# Antibody variants against an ArsR family transcriptional regulator

Target sequence: MCNDVSCKPPEDVPPNWLRLRNFVRALRFPTRWLIIRYIGNGSRSTREIYEYLIKKGEQLTKSGLYYHLSELKNAGIIEVAGYIEEGGGAPEKVWRLKTKKIVINLLETEEAGD

Starting antibody Fv: VH: QVQLQQSGPRLVRPSQTLSLTCAISGDSVSSNNALWSWIRQSPSRGLEWLGRTYFPLPQFNKYAVSVESRITVNPDTSRNQFTLQLNSVTPEDTALYYCARDYWDDFGNSYIDYWGQGTLVTVSS VL: QSALTQPASVSGSPGQSITISCTGTSSDIGRYDQVHWYQQHPDKAPKVLLYEVSNRASGVSSRFSGSKSGNTASLTISGLQAEDQADYHCQSYDSSNRTVFGGGTKLTVL

Modelled complex:
């Protein structure tokens, strides 16, 4: 099965398979589930998420967190909700869940894209 | 690799609006890792940052105090570009104008990593 | 009037080391490691040289180094070469997250 964004799916693949692939790719790491649960129904800054994961025992660099957040964002699971303006630099991103539920209809029509 | 291509008029009369466009290739104006800035340069004032846009949260856009009453920076996702509008120009607005991309990470680290080619704009009657 | 102070000019002979200073306040340079340096050759757009005090941008020679102490950042060029003759700009952010530049330094290689 093709899991790389640069990999083109076979023709005639239903649109819901592409959504499923993107969600599976995003959600296959346990660390990302910790992020989703920590954000919950509210919002968390990048630094809050980083500190939380370190406290939970994750072996994580700042660039590693960037990669996790990027994958969740590109899959449409989280989004930037705002910014914390701290003097002397560019703003820090604040994250919220974009969706709390994923629904994949196995019998979706071919016209029902995303 | 990112490239920024500027376009717009090179001569503008006093009291008119200066409008410049910056077309982006190799990135998206809606990128989550970029802010989009305008900077100008003159012999008397050196480099002067004018403002930047925070797509898609325009309430966070920042402008230099010196121009904030006259400036608008607008992204255009359909054309993958952003624009500068500077109203009510005077000869003191004569400068070499640059568009720029500020790299911007999730922790708030940022620096300008790409500059446009520059557009010399003269404000004169 | 620049928010950050740089010397207007600096000169050196090939092979020497030179240092360009950039002085701000406790509200900008003295607050965070958000100090960046740009090199600008005549008739060219600036390009990033160093970011976050001391990190070299891609392709930048190790002859360029940066440091910060208190409210002053420094760019050091060792082994000065003719191609280093250019304008050098420091940049940081003020307490309202607006971008601020130094006045620029013209480096002359003698």
């Amino acid at each position: 099965m093709c899991n790389d964004v640069s990999c083109k799916p076979p023709e005639d693949v239903p649109p819901n398979w592409l959504r499923l692939r993107n969600f599976v790719r995003a959600l296959r790491f346990p660390t990302r589930w910790l992020i989703i649960r920590y954000i919950g129904n509210g919002s968390r800054s990048t630094r809050e998420i980083y500190e939380y994961l370190i406290k939970k025992g994750e072996q994580l660099t700042k660039s590693g967190l960037y990669y996790h957040l990027s994958e969740l964002k590109n899959a449409g699971i989280i989004e930037v909700a705002g910014y914390i303006e701290e003097g002397g630099g560019a703003p820090e991103k604040v994250w919220r869940l974009k969706t709390k539920k994923i629904v994949i209809n196995l019998l979706e029509t071919e016209e029902a894209g995303d | 690799q990112v490239q920024l291509q500027q376009s717009g008029p090179r001569l503008v009369r006093p009291s008119q609006t200066l409008s410049l466009t910056c077309a982006i290739s190799g990135d998206s104006v809606s990128s989550n890792n970029a802010l989009w800035s305008w900077i100008r340069q003159s012999p008397s004032r050196g480099l002067e940052w004018l403002g930047r846009t925070y797509f898609p949260l325009p309430q966070f856009n920042k402008y230099a105090v010196s121009v904030e009453s006259r400036i608008t920076v607008n992204p255009d996702t359909s054309r993958n570009q952003f624009t500068l509008q500077l109203n009510s120009v005077t000869p003191e607005d004569t400068a070499l104008y640059y568009c720029a991309r500020d790299y911007w990470d999730d922790f708030g680290n940022s620096y300008i990593d790409y500059w446009g080619q520059g557009t010399l704009v003269t404000v004169s009657s | 009037q620049s928010a950050l102070t740089q010397p207007a000019s600096v000169s050196g002979s090939p092979g020497q080391s030179i240092t360009i200073s950039c002085t701000g306040t406790s509200s900008d340079i003295g607050r965070y490691d958000q100090v960046h340096w740009y090199q600008q050759h005549p008739d060219k757009a600036p390009k990033v040289l160093l970011y976050e005090v001391s990190n070299r941008a891609s392709g930048v020679s190790s002859r360029f180094s940066g440091s910060k102490s208190g409210n002053t950042a420094s760019l050091t060029i060792s082994g000065l070469q003719a191609e280093d003759q250019a304008d050098y700009h420091c940049q940081s952010y003020d307490s309202s997250n607006r971008t601020v530049f130094g006045g620029g330094t013209k480096l002359t290689v003698l």

The site on this ArsR family regulator includes a helical face (Thr46, Arg47, Tyr50, Lys62, Tyr66, Lys73), strand residues Tyr83, Lys93 and Trp95, and a glycine-rich loop from Glu85 to Pro91. The starting heavy chain reaches all three regions, while the light chain meets the loop. Antibody residues are numbered sequentially along each chain.

All structures and outcomes here come from computer predictions rather than experiments.

## Trial 1

Would heavy-chain p.Asn32Asp hurt how the antibody sticks to its target?

Result: No, it is predicted to help, and the variant becomes the current lead. In CDR-H1, asparagine rests against target Lys73. Aspartate, similar in size but negatively charged, turns that contact into a salt bridge and keeps the backbone hydrogen bond to target Lys93. The charge pairing probably explains the gain.

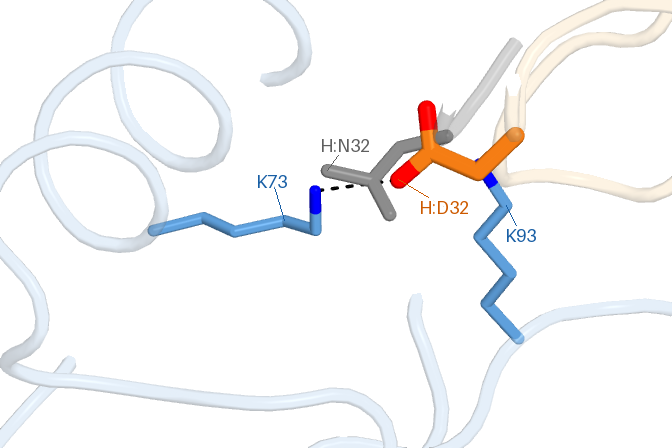
Heavy-chain p.Asn32Asp, with the old side chain gray, the new one orange, and target Lys73 and Lys93 blue. Dashes in these pictures mark polar contacts in a single prediction; a bond that most other predictions lack is treated as absent in the text.

## Trial 2

Does the light-chain p.Tyr32Trp variant lose affinity?

Result: No, predicted affinity is about the same, and the current lead stays. This CDR-L1 tyrosine lies against target Gly87 and Gly88. The larger tryptophan also reaches target Glu86, with no evident benefit.

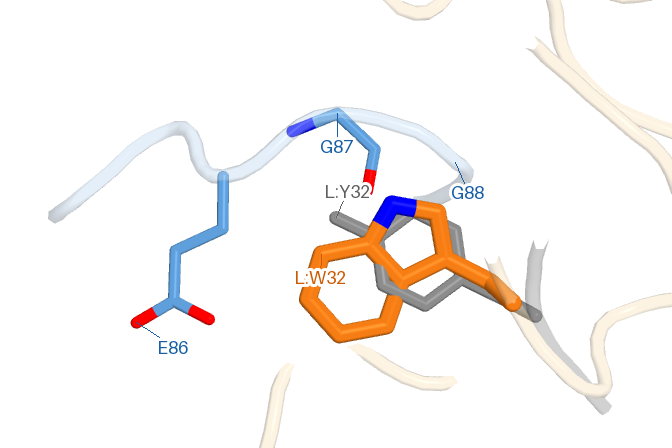
Light-chain p.Tyr32Trp beside target Glu86, Gly87 and Gly88.

## Trial 3

If heavy-chain p.Gly108Leu were the only difference from the current lead, would binding remain the same?

Result: No, it is predicted to fall sharply, so glycine stays. This CDR-H3 glycine makes a backbone-to-backbone hydrogen bond with target Ala90. With leucine, the complex cannot be modelled reliably, so its contacts are unknown. The loop may need glycine's small size or backbone freedom.

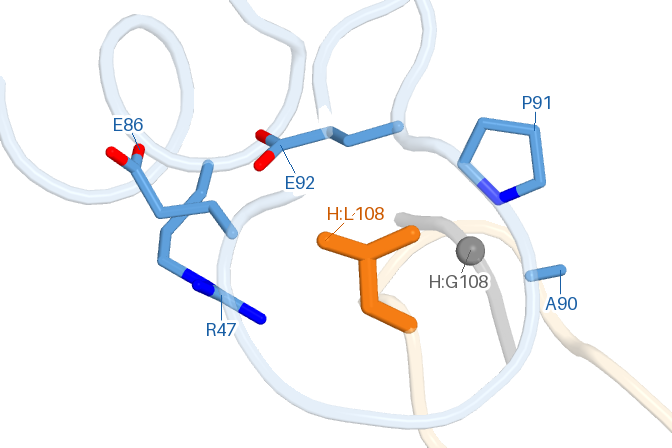
Heavy-chain p.Gly108Leu with target Arg47, Glu86 and Ala90 to Glu92.

## Trial 4

Would heavy-chain p.Leu57Phe and p.Asp105His together hurt binding?

Result: Yes, they are predicted to hurt badly, and neither is kept. Phenylalanine, like leucine, contacts target Tyr83 from CDR-H2. In CDR-H3, aspartate only grazes target Pro91, and histidine only grazes target Tyr66. Elsewhere, heavy-chain Asp32 loses its bonds to target Lys73 and Lys93, and heavy-chain Asn33 its hydrogen bond to target Tyr66. The harm may be indirect, and neither change can be singled out.

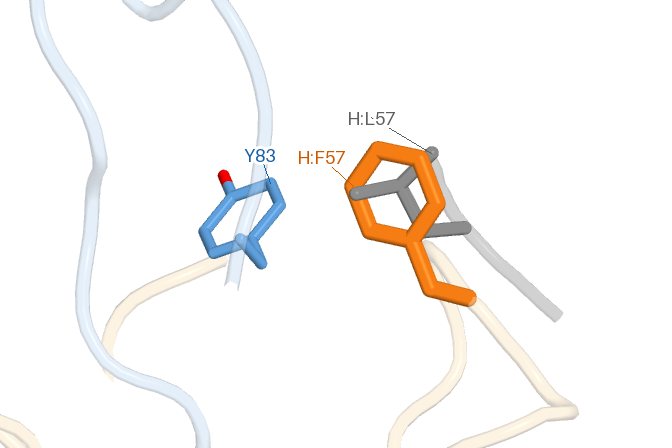
Heavy-chain p.Leu57Phe beside target Tyr83.

## Trial 5

Does a variant with heavy-chain p.Asp32Glu and light-chain p.Tyr32Val lose affinity?

Result: Yes, predicted affinity drops, and the current lead stands. The longer glutamate retains the salt bridge to target Lys73 but loses the backbone hydrogen bond to target Lys93. Valine merely brushes target Gly87 and Gly88, which tyrosine covered. Either loss could contribute.

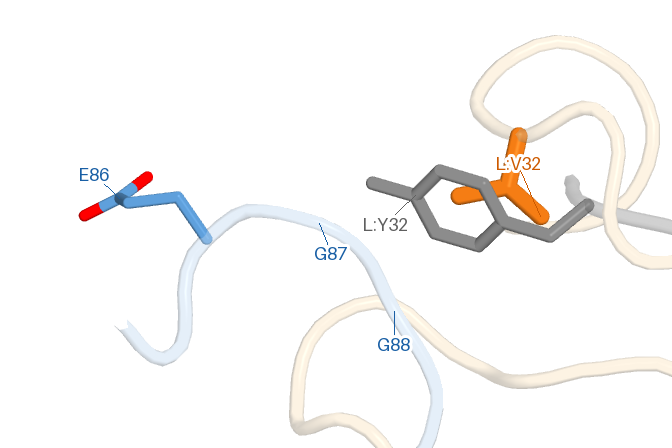
Light-chain p.Tyr32Val near target Glu86, Gly87 and Gly88.

## Trial 6

With light-chain p.Tyr32Arg and p.Tyr93Trp as the only differences, would binding remain the same?

Result: No, a large decrease is predicted, and both are set aside. Arginine trades tyrosine's packing for a hydrogen bond to the backbone of target Gly88, but brings positive charge near target Arg47. In CDR-L3, tryptophan shifts contact from target Gly88 and Gly89 to Gly89 and Ala90. Repulsion is plausible, though its effect cannot be separated from that shift.

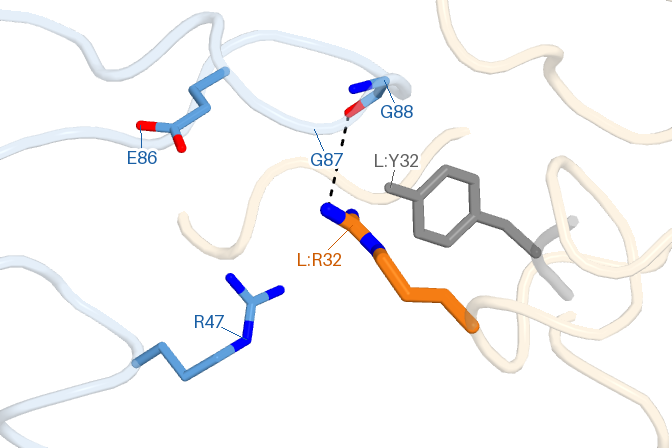
Light-chain p.Tyr32Arg with target Arg47 and Glu86 to Gly88.

## Trial 7

Would heavy-chain p.Tyr54Phe weaken the antibody's hold?

Result: No, it is predicted to help greatly, and this variant becomes the current lead. The CDR-H2 tyrosine touches target Tyr83 and Pro91 in the starting design but has no consistent contact in the Trial 1 variant. Phenylalanine settles against both, and heavy-chain Pro56 also meets target Tyr83, although heavy-chain Asn33 loses its hydrogen bond to target Tyr66. Removing the polar hydroxyl probably suits this hydrophobic patch.

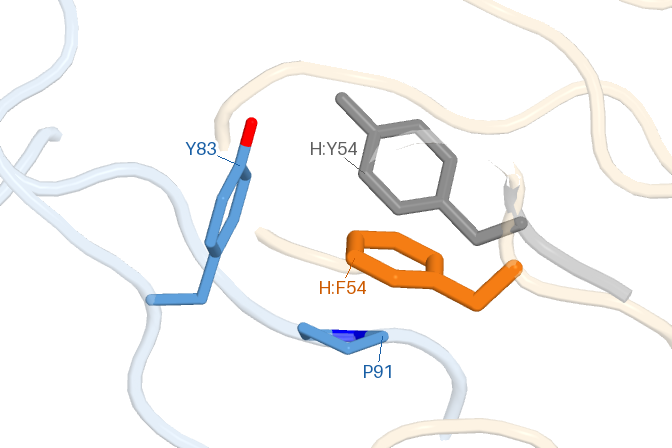
Heavy-chain p.Tyr54Phe beside target Tyr83 and Pro91.

## Trial 8

Does the heavy-chain p.Asp32Arg variant lose affinity?

Result: Yes, computed affinity falls, so aspartate stays. The backbone hydrogen bond to target Lys93 survives, but the salt bridge to target Lys73 disappears. Together with Trial 1, this suggests that negative charge is useful here.

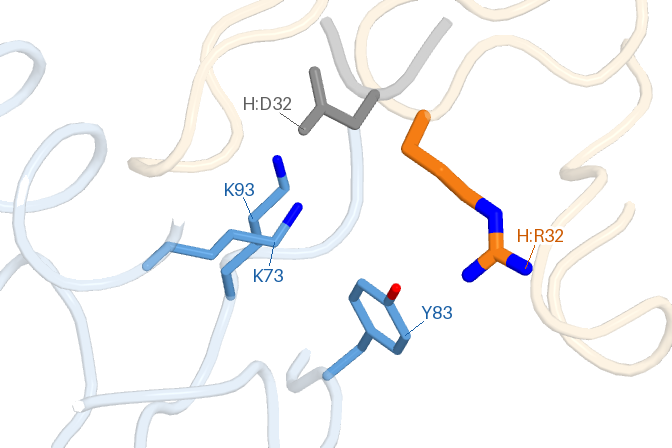
Heavy-chain p.Asp32Arg with target Lys73, Tyr83 and Lys93.

## Trial 9

If heavy-chain p.Gly108Asn were the only change, would binding hold steady?

Result: No, it is expected to drop steeply, and the current lead stays. Asparagine keeps the backbone bond to target Ala90 and adds hydrogen bonds to target Arg47 and the backbone of Glu86, Gly87 and Gly88. These contacts do not explain the loss. As with leucine, a side chain here may strain the loop.

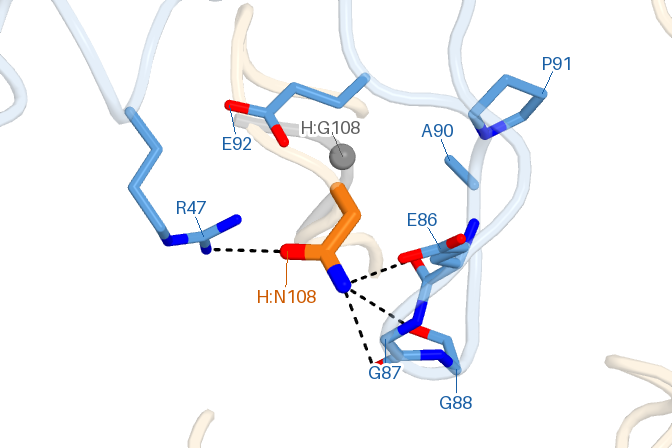
Heavy-chain p.Gly108Asn with target Arg47, Glu86 to Gly88, and Ala90.

## Trial 10

Would heavy-chain p.Phe107Met with light-chain p.Tyr32Gly hurt binding?

Result: No, the pair is predicted to help, and both enter the current lead. In CDR-H3, methionine keeps phenylalanine's contacts with target Thr46, Arg47, Tyr50 and Lys62, exchanges Leu65 for Tyr66, and adds a backbone hydrogen bond to Arg47. Glycine gives up tyrosine's contacts with the target loop. Heavy-chain Asp105 and Asn109 gain hydrogen bonds to target Tyr66 and Arg47, respectively. A flexible methionine, the space vacated by tyrosine, or both may let CDR-H3 sit better.

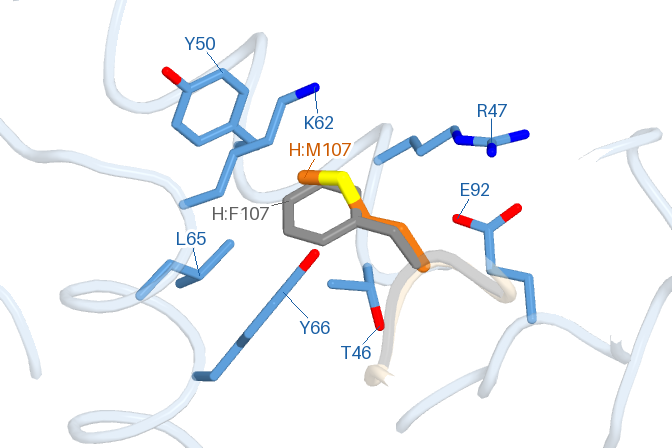
Heavy-chain p.Phe107Met among target Thr46, Arg47, Tyr50, Lys62, Leu65 and Tyr66.

## Trial 11

Does heavy-chain p.Gly108Asn cost affinity when made in this current lead?

Result: Yes, the predicted loss is large, and glycine is retained. Asparagine hydrogen-bonds to the backbone of target Gly87, but the bond to target Ala90 is gone. Heavy-chain Asp105 and Met107 also lose their hydrogen bonds to target Tyr66 and Arg47. Poor outcomes with and without the Ala90 bond suggest that glycine itself matters.

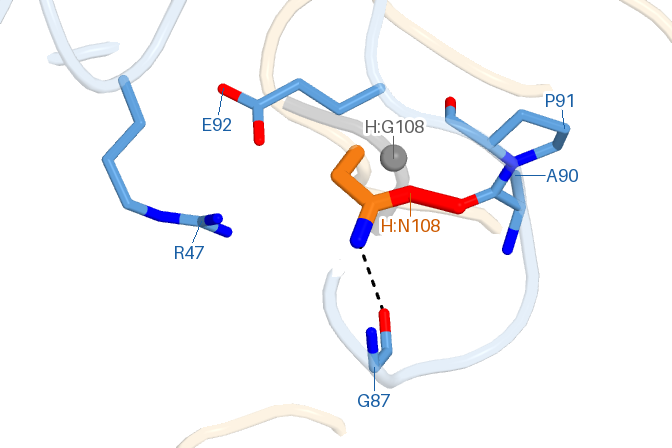
Heavy-chain p.Gly108Asn with target Arg47, Gly87 and Ala90 to Glu92.

## Trial 12

If light-chain p.Asn97Arg were the only difference, would binding remain the same?

Result: Yes, modelled binding is about equal, so the current lead stays. This CDR-L3 asparagine touches target Gly87 and Gly89. Arginine instead lies along target Glu85, Glu86 and Gly88 and hydrogen-bonds to the backbone of Glu85 and Gly87. Heavy-chain Asn109 loses its bond to target Arg47, which may offset any benefit.

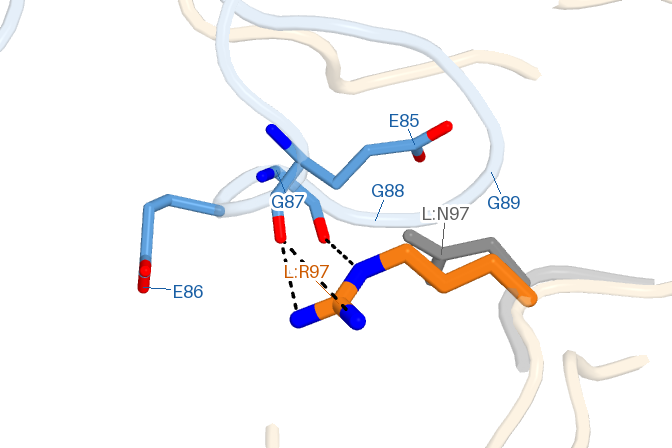
Light-chain p.Asn97Arg beside target Glu85 to Gly89.

## Trial 13

Would heavy-chain p.Phe60Tyr and p.Asn109Gln hurt binding?

Result: No, little effect is predicted, and neither is carried forward. In CDR-H2, tyrosine keeps the ring's contacts with target Tyr83, Glu85 and Pro91 and adds a hydrogen bond to the Tyr83 backbone. In CDR-H3, glutamine loses asparagine's bond to target Arg47 and only skims the surface. The effects may cancel, or both may be small.

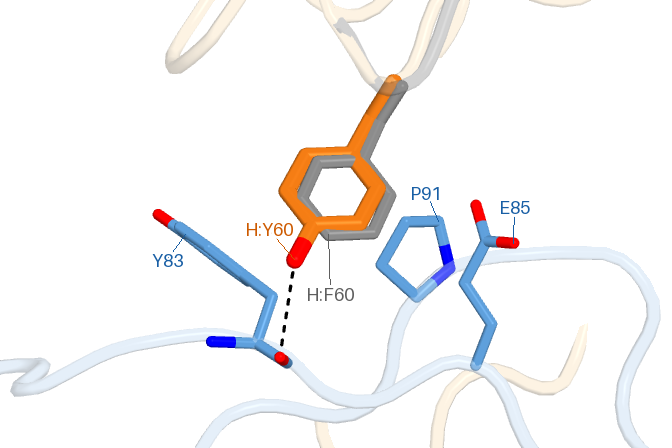
Heavy-chain p.Phe60Tyr with target Tyr83, Glu85 and Pro91.

## Trial 14

Does the heavy-chain p.Asp106His variant lose affinity?

Result: Yes, predicted affinity is far lower, so aspartate remains. Histidine preserves this CDR-H3 position's backbone hydrogen bonds to target Thr46 and Lys93, but loses the Lys93 salt bridge and the contact with target Trp95. Heavy-chain Asp32 also shifts its salt bridge from target Lys73 to Lys93. A compact acid probably fits here better than a mostly neutral ring.

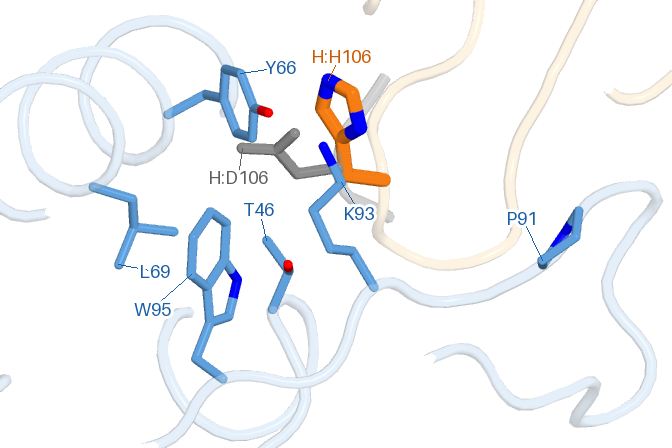
Heavy-chain p.Asp106His among target Thr46, Tyr66, Lys93 and Trp95.

## Which design ranks highest?

The Trial 10 variant ranks highest, with predicted binding far better than the start. It carries heavy-chain p.Asn32Asp, p.Tyr54Phe and p.Phe107Met, plus light-chain p.Tyr32Gly.

Final sequence: VH: QVQLQQSGPRLVRPSQTLSLTCAISGDSVSSDNALWSWIRQSPSRGLEWLGRTFFPLPQFNKYAVSVESRITVNPDTSRNQFTLQLNSVTPEDTALYYCARDYWDDMGNSYIDYWGQGTLVTVSS VL: QSALTQPASVSGSPGQSITISCTGTSSDIGRGDQVHWYQQHPDKAPKVLLYEVSNRASGVSSRFSGSKSGNTASLTISGLQAEDQADYHCQSYDSSNRTVFGGGTKLTVL

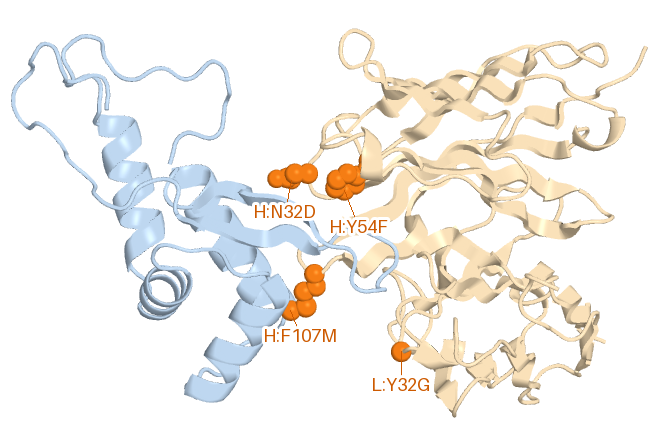
The final complex, with the target pale blue, the antibody pale orange, and side chains that differ from the start as orange spheres.

## What does this target want from a binder?

The predictions favor an interface carried mainly by the heavy chain, with short acids facing the target's lysines: heavy-chain Asp32 for Lys73 and heavy-chain Asp106 for Lys93. Around target Tyr83 and Pro91, they favor a nonpolar ring, heavy-chain Phe54, alongside heavy-chain Leu57, Phe60 and Trp104. The helical face takes a hydrophobic side chain at heavy-chain position 107, although methionine's advantage appears only in combination with light-chain Gly32.

Beside the target's glycine-rich loop, the predictions strongly favor glycine at heavy-chain position 108, while larger side chains at light-chain positions 32 and 97 bring no clear gain. They argue against leucine or asparagine at heavy-chain 108, histidine at heavy-chain 106, arginine facing target Lys73 and, less certainly, positive charge near target Arg47.